Mutating a nanobody against a Corallincola TusA family protein

The target is a sulfurtransferase TusA family protein from Corallincola: MTLQHDYFELDLKGRRCPQTLIASKLAMGKLNIGDVLVILLDDSSSASDILDYAHRRGFSVNTIEPQRGLALMAIEITISQESRFHV

The starting nanobody, numbered sequentially along its chain, is: QVQLVESGGGLVQAGGSLRLSCAASGAGSKFFQMTWFRQAPGKEREFVAAVDLIDGSTTYLPSVKGRFTISRDNAKNTVYLQMSSLKPEDTAVYYCGGSKRVGILDPKDYYYWGQGTQVTVSS

Here is the predicted structure of the unmutated complex.
């Protein structure tokens, strides 16, 4: 009861850096500790940048295998501390 | 616990204007997108306009583009639909939907709904 985890999804297929990283940072900053963000991508450079950012924030990160017939990448991020947009 | 409350509906003559509001409150009322739908009698619920609450971008049903404007007030956790140049075919119950995903336009993919507000446009 003390922790409620909501799942959020950010679909960034068809987008490229820096738009993908900017959107990901904004989405992570909107979430509370324990919330989960799934980011859908089809750009490996964007995935690398987002993974790097999430790791630097200390968030838990998983990658999900592409679905059949699609060049789809999914990054699952668990928010483990509050956003530091202004720091 | 999530509550979405629409307001601002009413009766208006063709060519007139209305402004709808949808206020989100309660635990779990955080959304990535808020979306207006409408349902005319005997018809299925249809997409009208959406706003991405992360980056502010908007999407519109083609038949309302240029006449309707969706906007947000993050401090009030509220979205608006400014409706101008109203036509009798805009008559419907207007519903506000909330999504924890962006880019979702199919009403079947929404879990969070308001009760709706009636808009009636007379000729």
């Amino acid at each position: 009861m003390t922790l409620q985890h909501d799942y959020f999804e950010l679909d960034l297929k068809g987008r490229r850096c820096p738009q993908t990283l900017i959107a990901s940072k904004l989405a992570m900053g909107k979430l509370n500790i324990g919330d989960v963000l799934v980011i859908l991508l089809d750009d490996s450079s964007s995935a690398s940048d987002i993974l790097d950012y999430a790791h630097r924030r200390g968030f838990s990160v998983n990658t999900i295998e592409p679905q059949r017939g699609l060049a789809l990448m999914a990054i699952e991020i668990t928010i483990s501390q509050e956003s530091r947009f202004h720091v | 616990q999530v509550q979405l409350v629409e307001s601002g509906g009413g009766l208006v003559q063709a060519g007139g204007s209305l402004r709808l509001s949808c206020a989100a409150s309660g635990a779990g009322s955080k959304f990535f997108q808020m979306t207006w739908f409408r349902q005319a009698p005997g018809k299925e619920r249809e997409f009208v306009a959406a706003v991405d609450l992360i980056d502010g971008s908007t999407t519109y049903l083609p038949s309302v583009k240029g006449r309707f404007t969706i906007s947000r007030d993050n401090a009030k956790n509220t979205v608006y639909l400014q409706m101008s140049s109203l036509k009798p075919e805009d008559t419907a119950v207007y519903y506000c939907g909330g999504s924890k995903r962006v880019g979702i336009l199919d009403p079947k993919d929404y879990y969070y709904w308001g009760q709706g507000t009636q808009v009636t446009v007379s000729s």

Every structure and binding outcome here is computed, and none has been measured.

The first mutant changes the nanobody's Phe32 to Asp in CDR1 and Arg101 to Ser in CDR3. Its predicted hold on the target is far looser. In the parent sequence, Phe32 sits among the target's Phe8, Ala27, Lys30, Leu31 and Leu37, while Arg101 lies against target Glu9. The mutant has no reliable placement. Putting a carboxylate in that largely hydrophobic patch is probably costly, though losing the arginine may also matter.

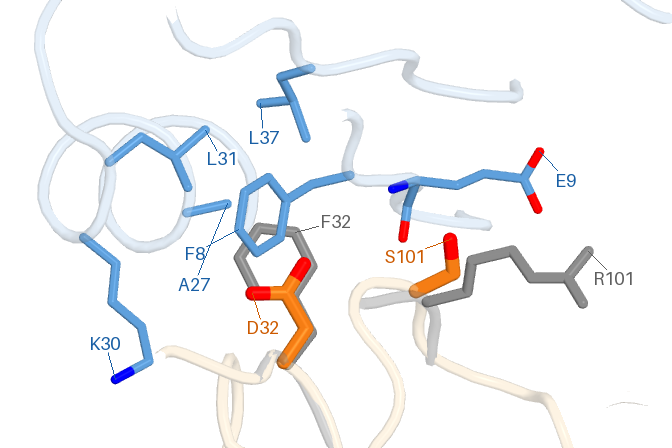
Phe32 to Asp and Arg101 to Ser on the parent's pose near target Phe8, Glu9 and Leu31, with old side chains gray, new ones orange and target residues blue. The close-ups each come from a single predicted structure, whose polar contacts are dashed; a bond that most other predictions lack is treated as absent in the text.

With Leu53 to Ala and Ile54 to Phe in CDR2, plus Val102 to Ile in CDR3, predicted engagement wanes sharply. The parent's Ile54 rests on Leu26 and Ala27 of the target helix, Leu53 grazes target Lys30, and Val102 meets target Leu10. A rigid ring may fit poorly against the helix, but the mutant's position is too uncertain to tell.

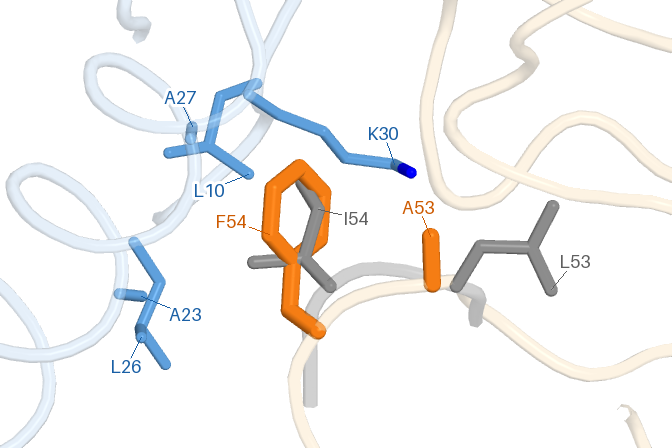
Ile54 to Phe and Leu53 to Ala on the parent's pose, beside target Leu26, Ala27 and Lys30.

Combining Phe31 to Val in CDR1 with Ile54 to Val and Val102 to Ala reduces predicted affinity. Phe31 only brushes target Lys30, whereas the other two mutations trim side chains that cover target Leu26, Ala27 and Leu10. No dependable arrangement emerges, so lost hydrophobic contact is only a plausible explanation.

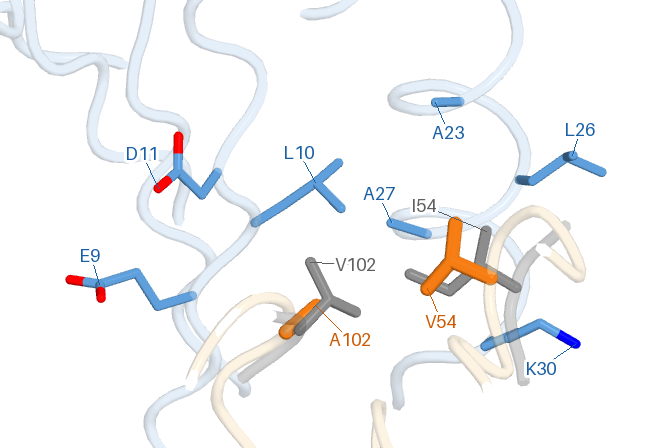
Ile54 to Val and Val102 to Ala, with target Leu10, Leu26 and Ala27.

Lys30 to Asn in CDR1, together with Phe31 to Leu and Lys100 to Arg in CDR3, greatly weakens predicted binding. The parent's Lys100 lies along a target strand, touching Phe8, forming a salt bridge with Asp6 and making a backbone-to-backbone hydrogen bond with Glu9. Arginine keeps the charge but has a broader tip that may not fit. The nanobody's Lys30 also has a salt bridge to lose, with target Asp35, and without a settled complex the effects cannot be separated.

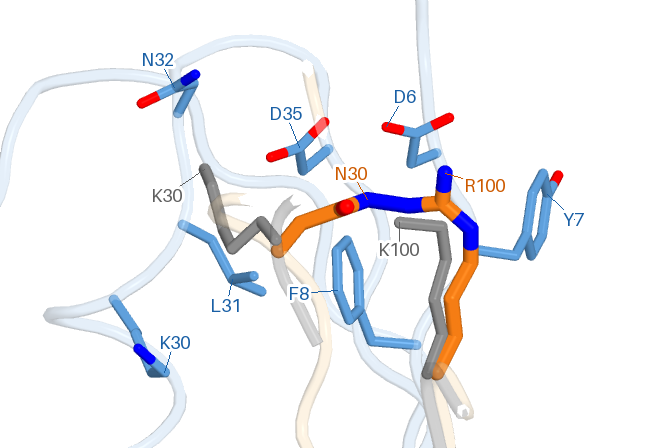
Lys100 to Arg and Lys30 to Asn on the parent's pose, near target Asp6, Phe8 and Asp35.

In the mutant with Phe32 to Tyr, Leu53 to Phe and Lys100 to Gly, predicted recognition is much poorer. Tyrosine brings a hydroxyl to the hydrophobic patch around target Leu31 and Leu37. Glycine removes the charge that pairs with target Asp6 and makes the backbone more flexible beside Glu9. Either could explain why the nanobody finds no convincing position.

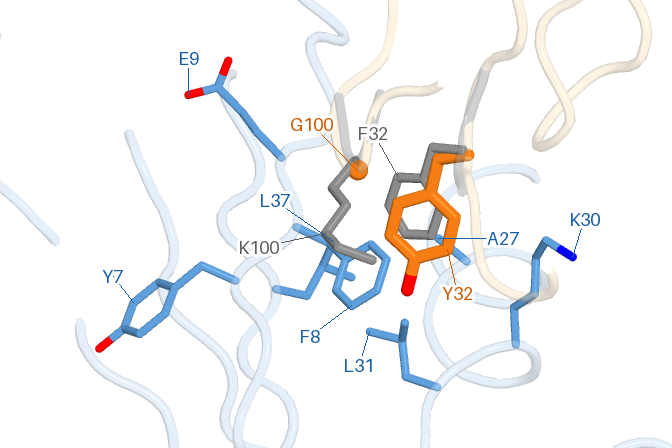
Phe32 to Tyr and Lys100 to Gly on the parent's pose, with target Phe8, Glu9, Leu31 and Leu37.

Next come Lys30 to Asn and, in CDR3, Ile104 to Thr. The modelled hold is tighter, and this becomes the parent sequence. Asn30 keeps the lysine's contact with target Phe8 and its hydrogen bond to the backbone of target Lys30. It gives up the salt bridge to Asp35, the hydrogen bond to Asn32 and the packing against Lys30 and Leu31. Position 104 has no lasting target contact either way, so the contacts do not explain the gain. Perhaps a short, neutral side chain is more comfortable beside the target's lysine.

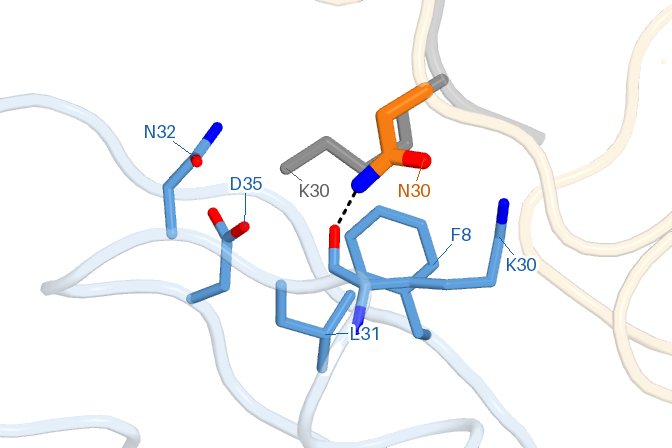
Lys30 to Asn, with target Phe8, Lys30, Asn32 and Asp35.

With Phe31 to Trp and Ile54 to Leu, computed engagement falls steeply. Phe31 skims target Phe8 and Lys30, and tryptophan asks for more room there. Leucine is as hydrophobic as isoleucine but branches at a different carbon, which could alter the fit on target Leu26 and Ala27. The mutant cannot be placed well enough to test either idea.

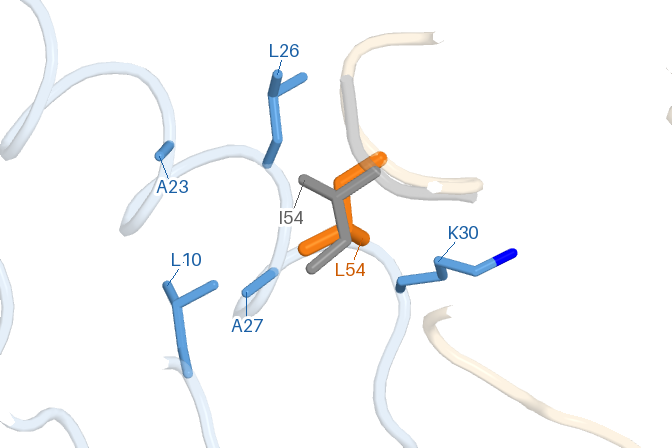
Ile54 to Leu, facing target Leu26, Ala27 and Lys30.

The pairing of Phe31 to Leu with Leu53 to Phe lowers expected affinity. Both new side chains just reach target Lys30, as the old ones do, but position 31 loses its light touch on target Phe8. The nanobody's Arg72 also comes close to target Lys30, and repulsion between these positive charges may contribute.

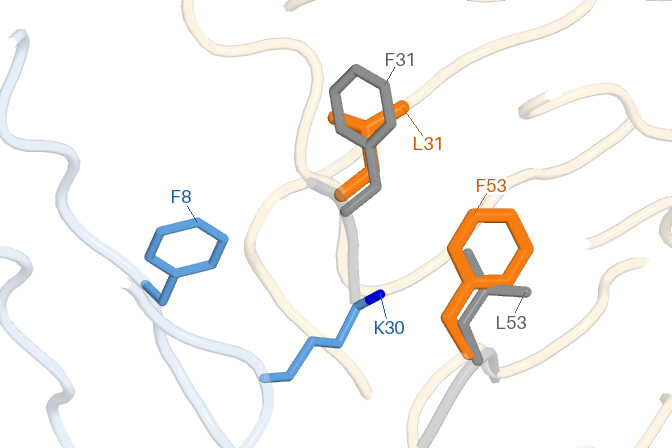
Phe31 to Leu and Leu53 to Phe, with target Phe8 and Lys30.

Gln33 to Glu in CDR1, with Ile54 to Met and Ser57 to Thr in CDR2, strengthens predicted binding, and all three pass into the parent sequence. Met54 keeps the contacts with target Leu26 and Ala27 and adds Lys30, as a flexible, unbranched chain lying along a helix might. Asn30 gains a further hydrogen bond to target Lys30, while the nanobody's Phe32 loses a contact with target Glu9 and its Asp55 loses a salt bridge with target Arg15. Positions 33 and 57 make no steady contact before or after, but the credit belongs to the set.

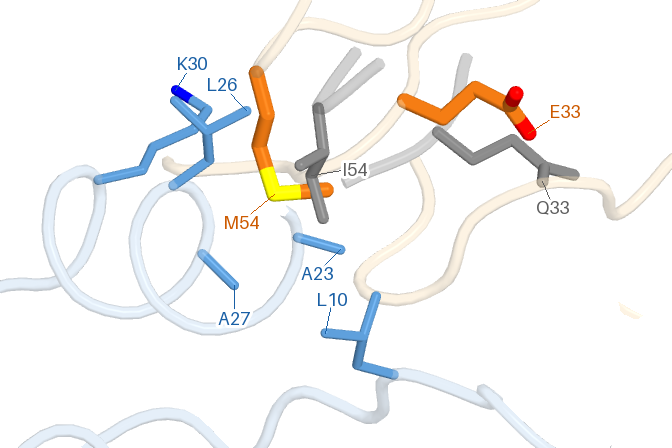
Ile54 to Met and Gln33 to Glu, with target Leu26, Ala27 and Lys30.

In the mutant with Asn30 to Lys, Glu33 to Gln and Met54 to Ile, modelled recognition is far poorer. These reversions change the contacts surprisingly little. Ile54 reaches the same helix residues as methionine, and Phe32 regains target Glu9. The restored lysine keeps target Phe8 and the bond to the backbone of target Lys30, but loses asparagine's additional hydrogen bond and does not recover the Asp35 salt bridge. Together the reversions also make the nanobody more positive, which may sit badly with target Lys30.

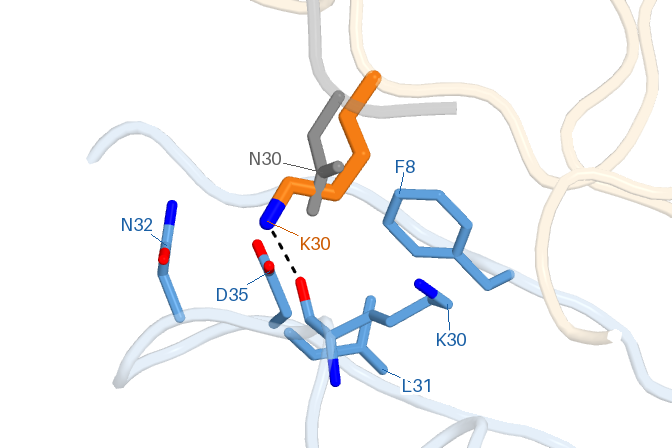
Asn30 to Lys, with target Phe8, Lys30 and Asp35.

The following mutant has Phe31 to Gly and Arg101 to Phe. Its computed hold is much looser, with no trustworthy placement. In the current parent, the backbone of Phe31 hydrogen bonds to target Lys30. Glycine could make that bond too, but might leave the loop too mobile. Phenylalanine at 101 meanwhile removes a positive charge next to target Glu9.

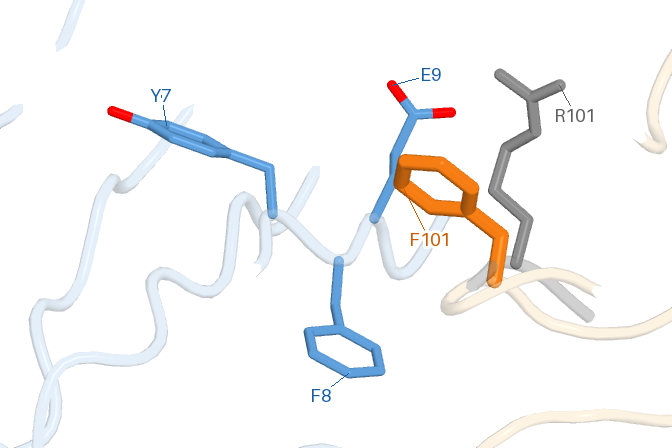
Arg101 to Phe on the parent's pose, beside target Tyr7, Phe8 and Glu9.

With Gly28 to Pro in CDR1 and Leu53 to Ile, predicted engagement drops heavily and the complex is poorly defined. The old residues make only glancing contacts, with target Asp6 and Lys30 respectively, so lost packing explains little. Proline restricts the backbone and could distort the loop that presents Asn30 and Phe32.

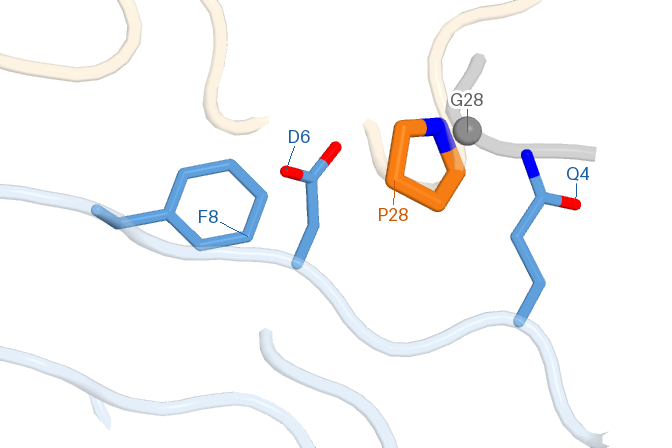
Gly28 to Pro, near target Gln4, Asp6 and Phe8.

Introducing Gly28 to His and Phe31 to Tyr greatly reduces expected affinity. Histidine adds a ring close to target Asp6 where there is no side chain in the parent, and tyrosine enlarges the residue whose backbone binds target Lys30. Crowding or a change in loop shape is possible, although the prediction settles on no clear arrangement.

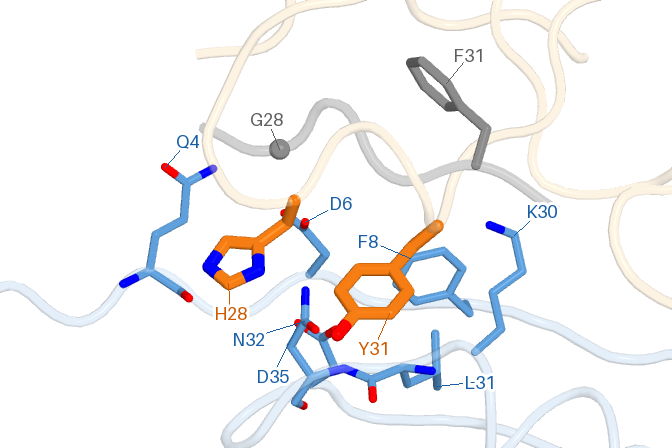
Gly28 to His and Phe31 to Tyr on the parent's pose, with target Asp6, Phe8 and Lys30.

Gly28 to Tyr, Asn30 to Thr and Val102 to His together weaken modelled binding severely. Threonine is polar, but shorter than asparagine, and may be unable to reproduce its hydrogen bonds to target Lys30. Gly28 and Val102 now lie at the margins, just reaching target Asp6 and Glu9, and both acquire rings. The mutant's contacts are too uncertain to single out a cause.

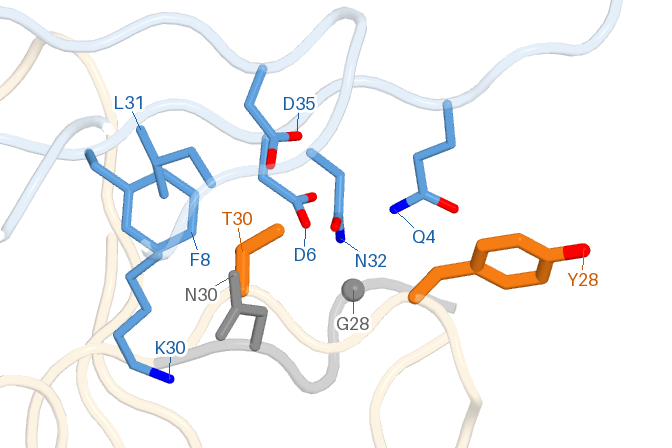
Asn30 to Thr and Gly28 to Tyr on the parent's pose, near target Asp6, Phe8 and Lys30.

In the mutant with Ala27 to Val in CDR1, Phe32 to Ser and Arg101 to Ser, predicted recognition is far poorer, with no credible placement. The nanobody's Ala27 has no regular target contact. Serine at 32, however, is too small and polar to replace the ring among target Phe8, Ala27, Leu31 and Leu37. As in the first mutant, the arginine beside target Glu9 goes too, so the two losses remain entangled.

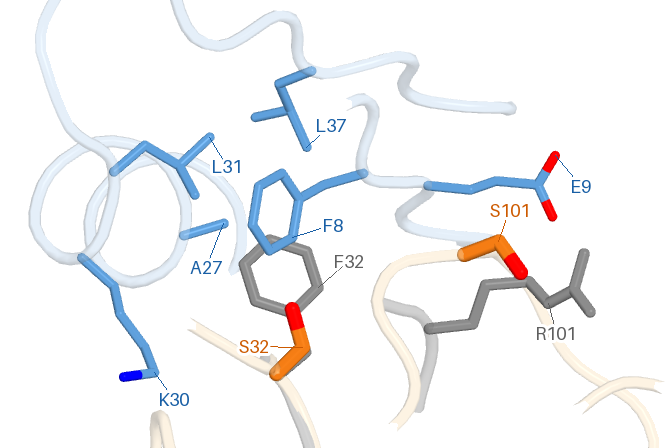
Phe32 to Ser and Arg101 to Ser on the parent's pose, with target Phe8, Glu9, Leu31 and Leu37.

Another mutant combines Gly28 to Tyr, Asn30 to Tyr and Leu53 to Asp. The predicted hold is far looser. Yet Tyr28 lies against target Gln4, His5 and Asp6 and hydrogen bonds to the backbone of the first two, Tyr30 touches target Phe8, Lys30 and Leu31, and Asp53 forms a salt bridge with target Lys30. What disappears is Asn30's hydrogen bonding to that lysine, which the new, probably more exposed contacts may not repay.

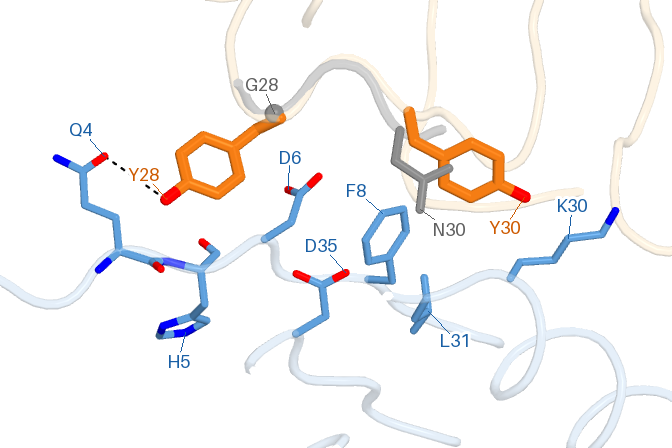
Asn30 to Tyr and Gly28 to Tyr, with target Gln4, His5, Asp6, Phe8 and Lys30.

With Gly28 to Lys and Met54 to Thr, computed engagement wanes sharply. Lysine could in principle pair with target Asp6, but no dependable complex forms to show it. Threonine is short and polar, and probably covers target Leu26, Ala27 and Lys30 less well than methionine, though the loss of glycine may count as much.

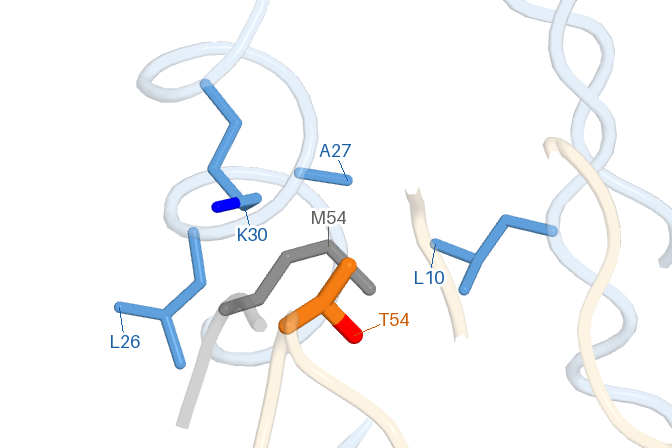
Met54 to Thr, beside target Leu26, Ala27 and Lys30.

The best design overall carries Lys30 to Asn, Gln33 to Glu, Ile54 to Met, Ser57 to Thr and Ile104 to Thr. It is predicted to bind far better than the starting nanobody, with moderate confidence in the modelled interface.

Its sequence is: QVQLVESGGGLVQAGGSLRLSCAASGAGSNFFEMTWFRQAPGKEREFVAAVDLMDGTTTYLPSVKGRFTISRDNAKNTVYLQMSSLKPEDTAVYYCGGSKRVGTLDPKDYYYWGQGTQVTVSS

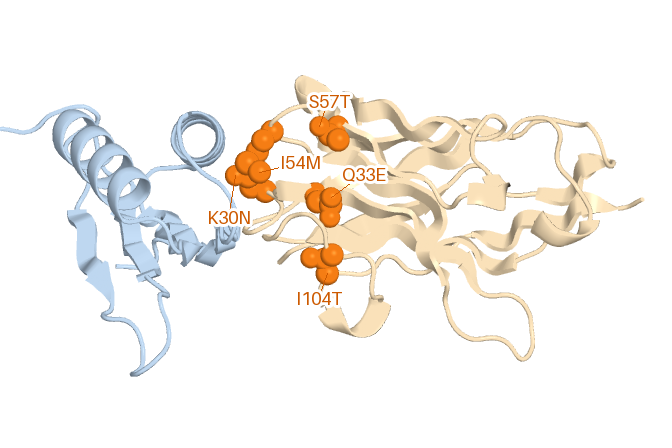
The final complex, with the target pale blue, the nanobody pale orange and side chains that differ from the start as orange spheres.

The predictions favor a binder that covers the hydrophobic surface between the target's strands and helix and meets the polar groups around it. That means phenylalanine at nanobody position 32, against target Phe8, Ala27, Leu31 and Leu37, and a flexible hydrophobic chain such as methionine at 54, along target Leu26, Ala27 and Lys30. Target Lys30 is best served by hydrogen bonds from a neutral asparagine at 30 and the backbone of Phe31. On the strand, the favored residues are Lys100, pairing its charge with target Asp6 and its backbone with Glu9, and Arg101 beside Glu9. Glu33, Thr57 and Thr104 accompany the gains without steady contacts of their own.

The predictions argue against polar residues at 32, short ones at 54, and replacing Gly28, Phe31, Leu53, Lys100, Arg101 or Val102 with the alternatives tried. Every mutant combines mutations, so these preferences are inferences, and extra contacts alone do not ensure tighter predicted binding.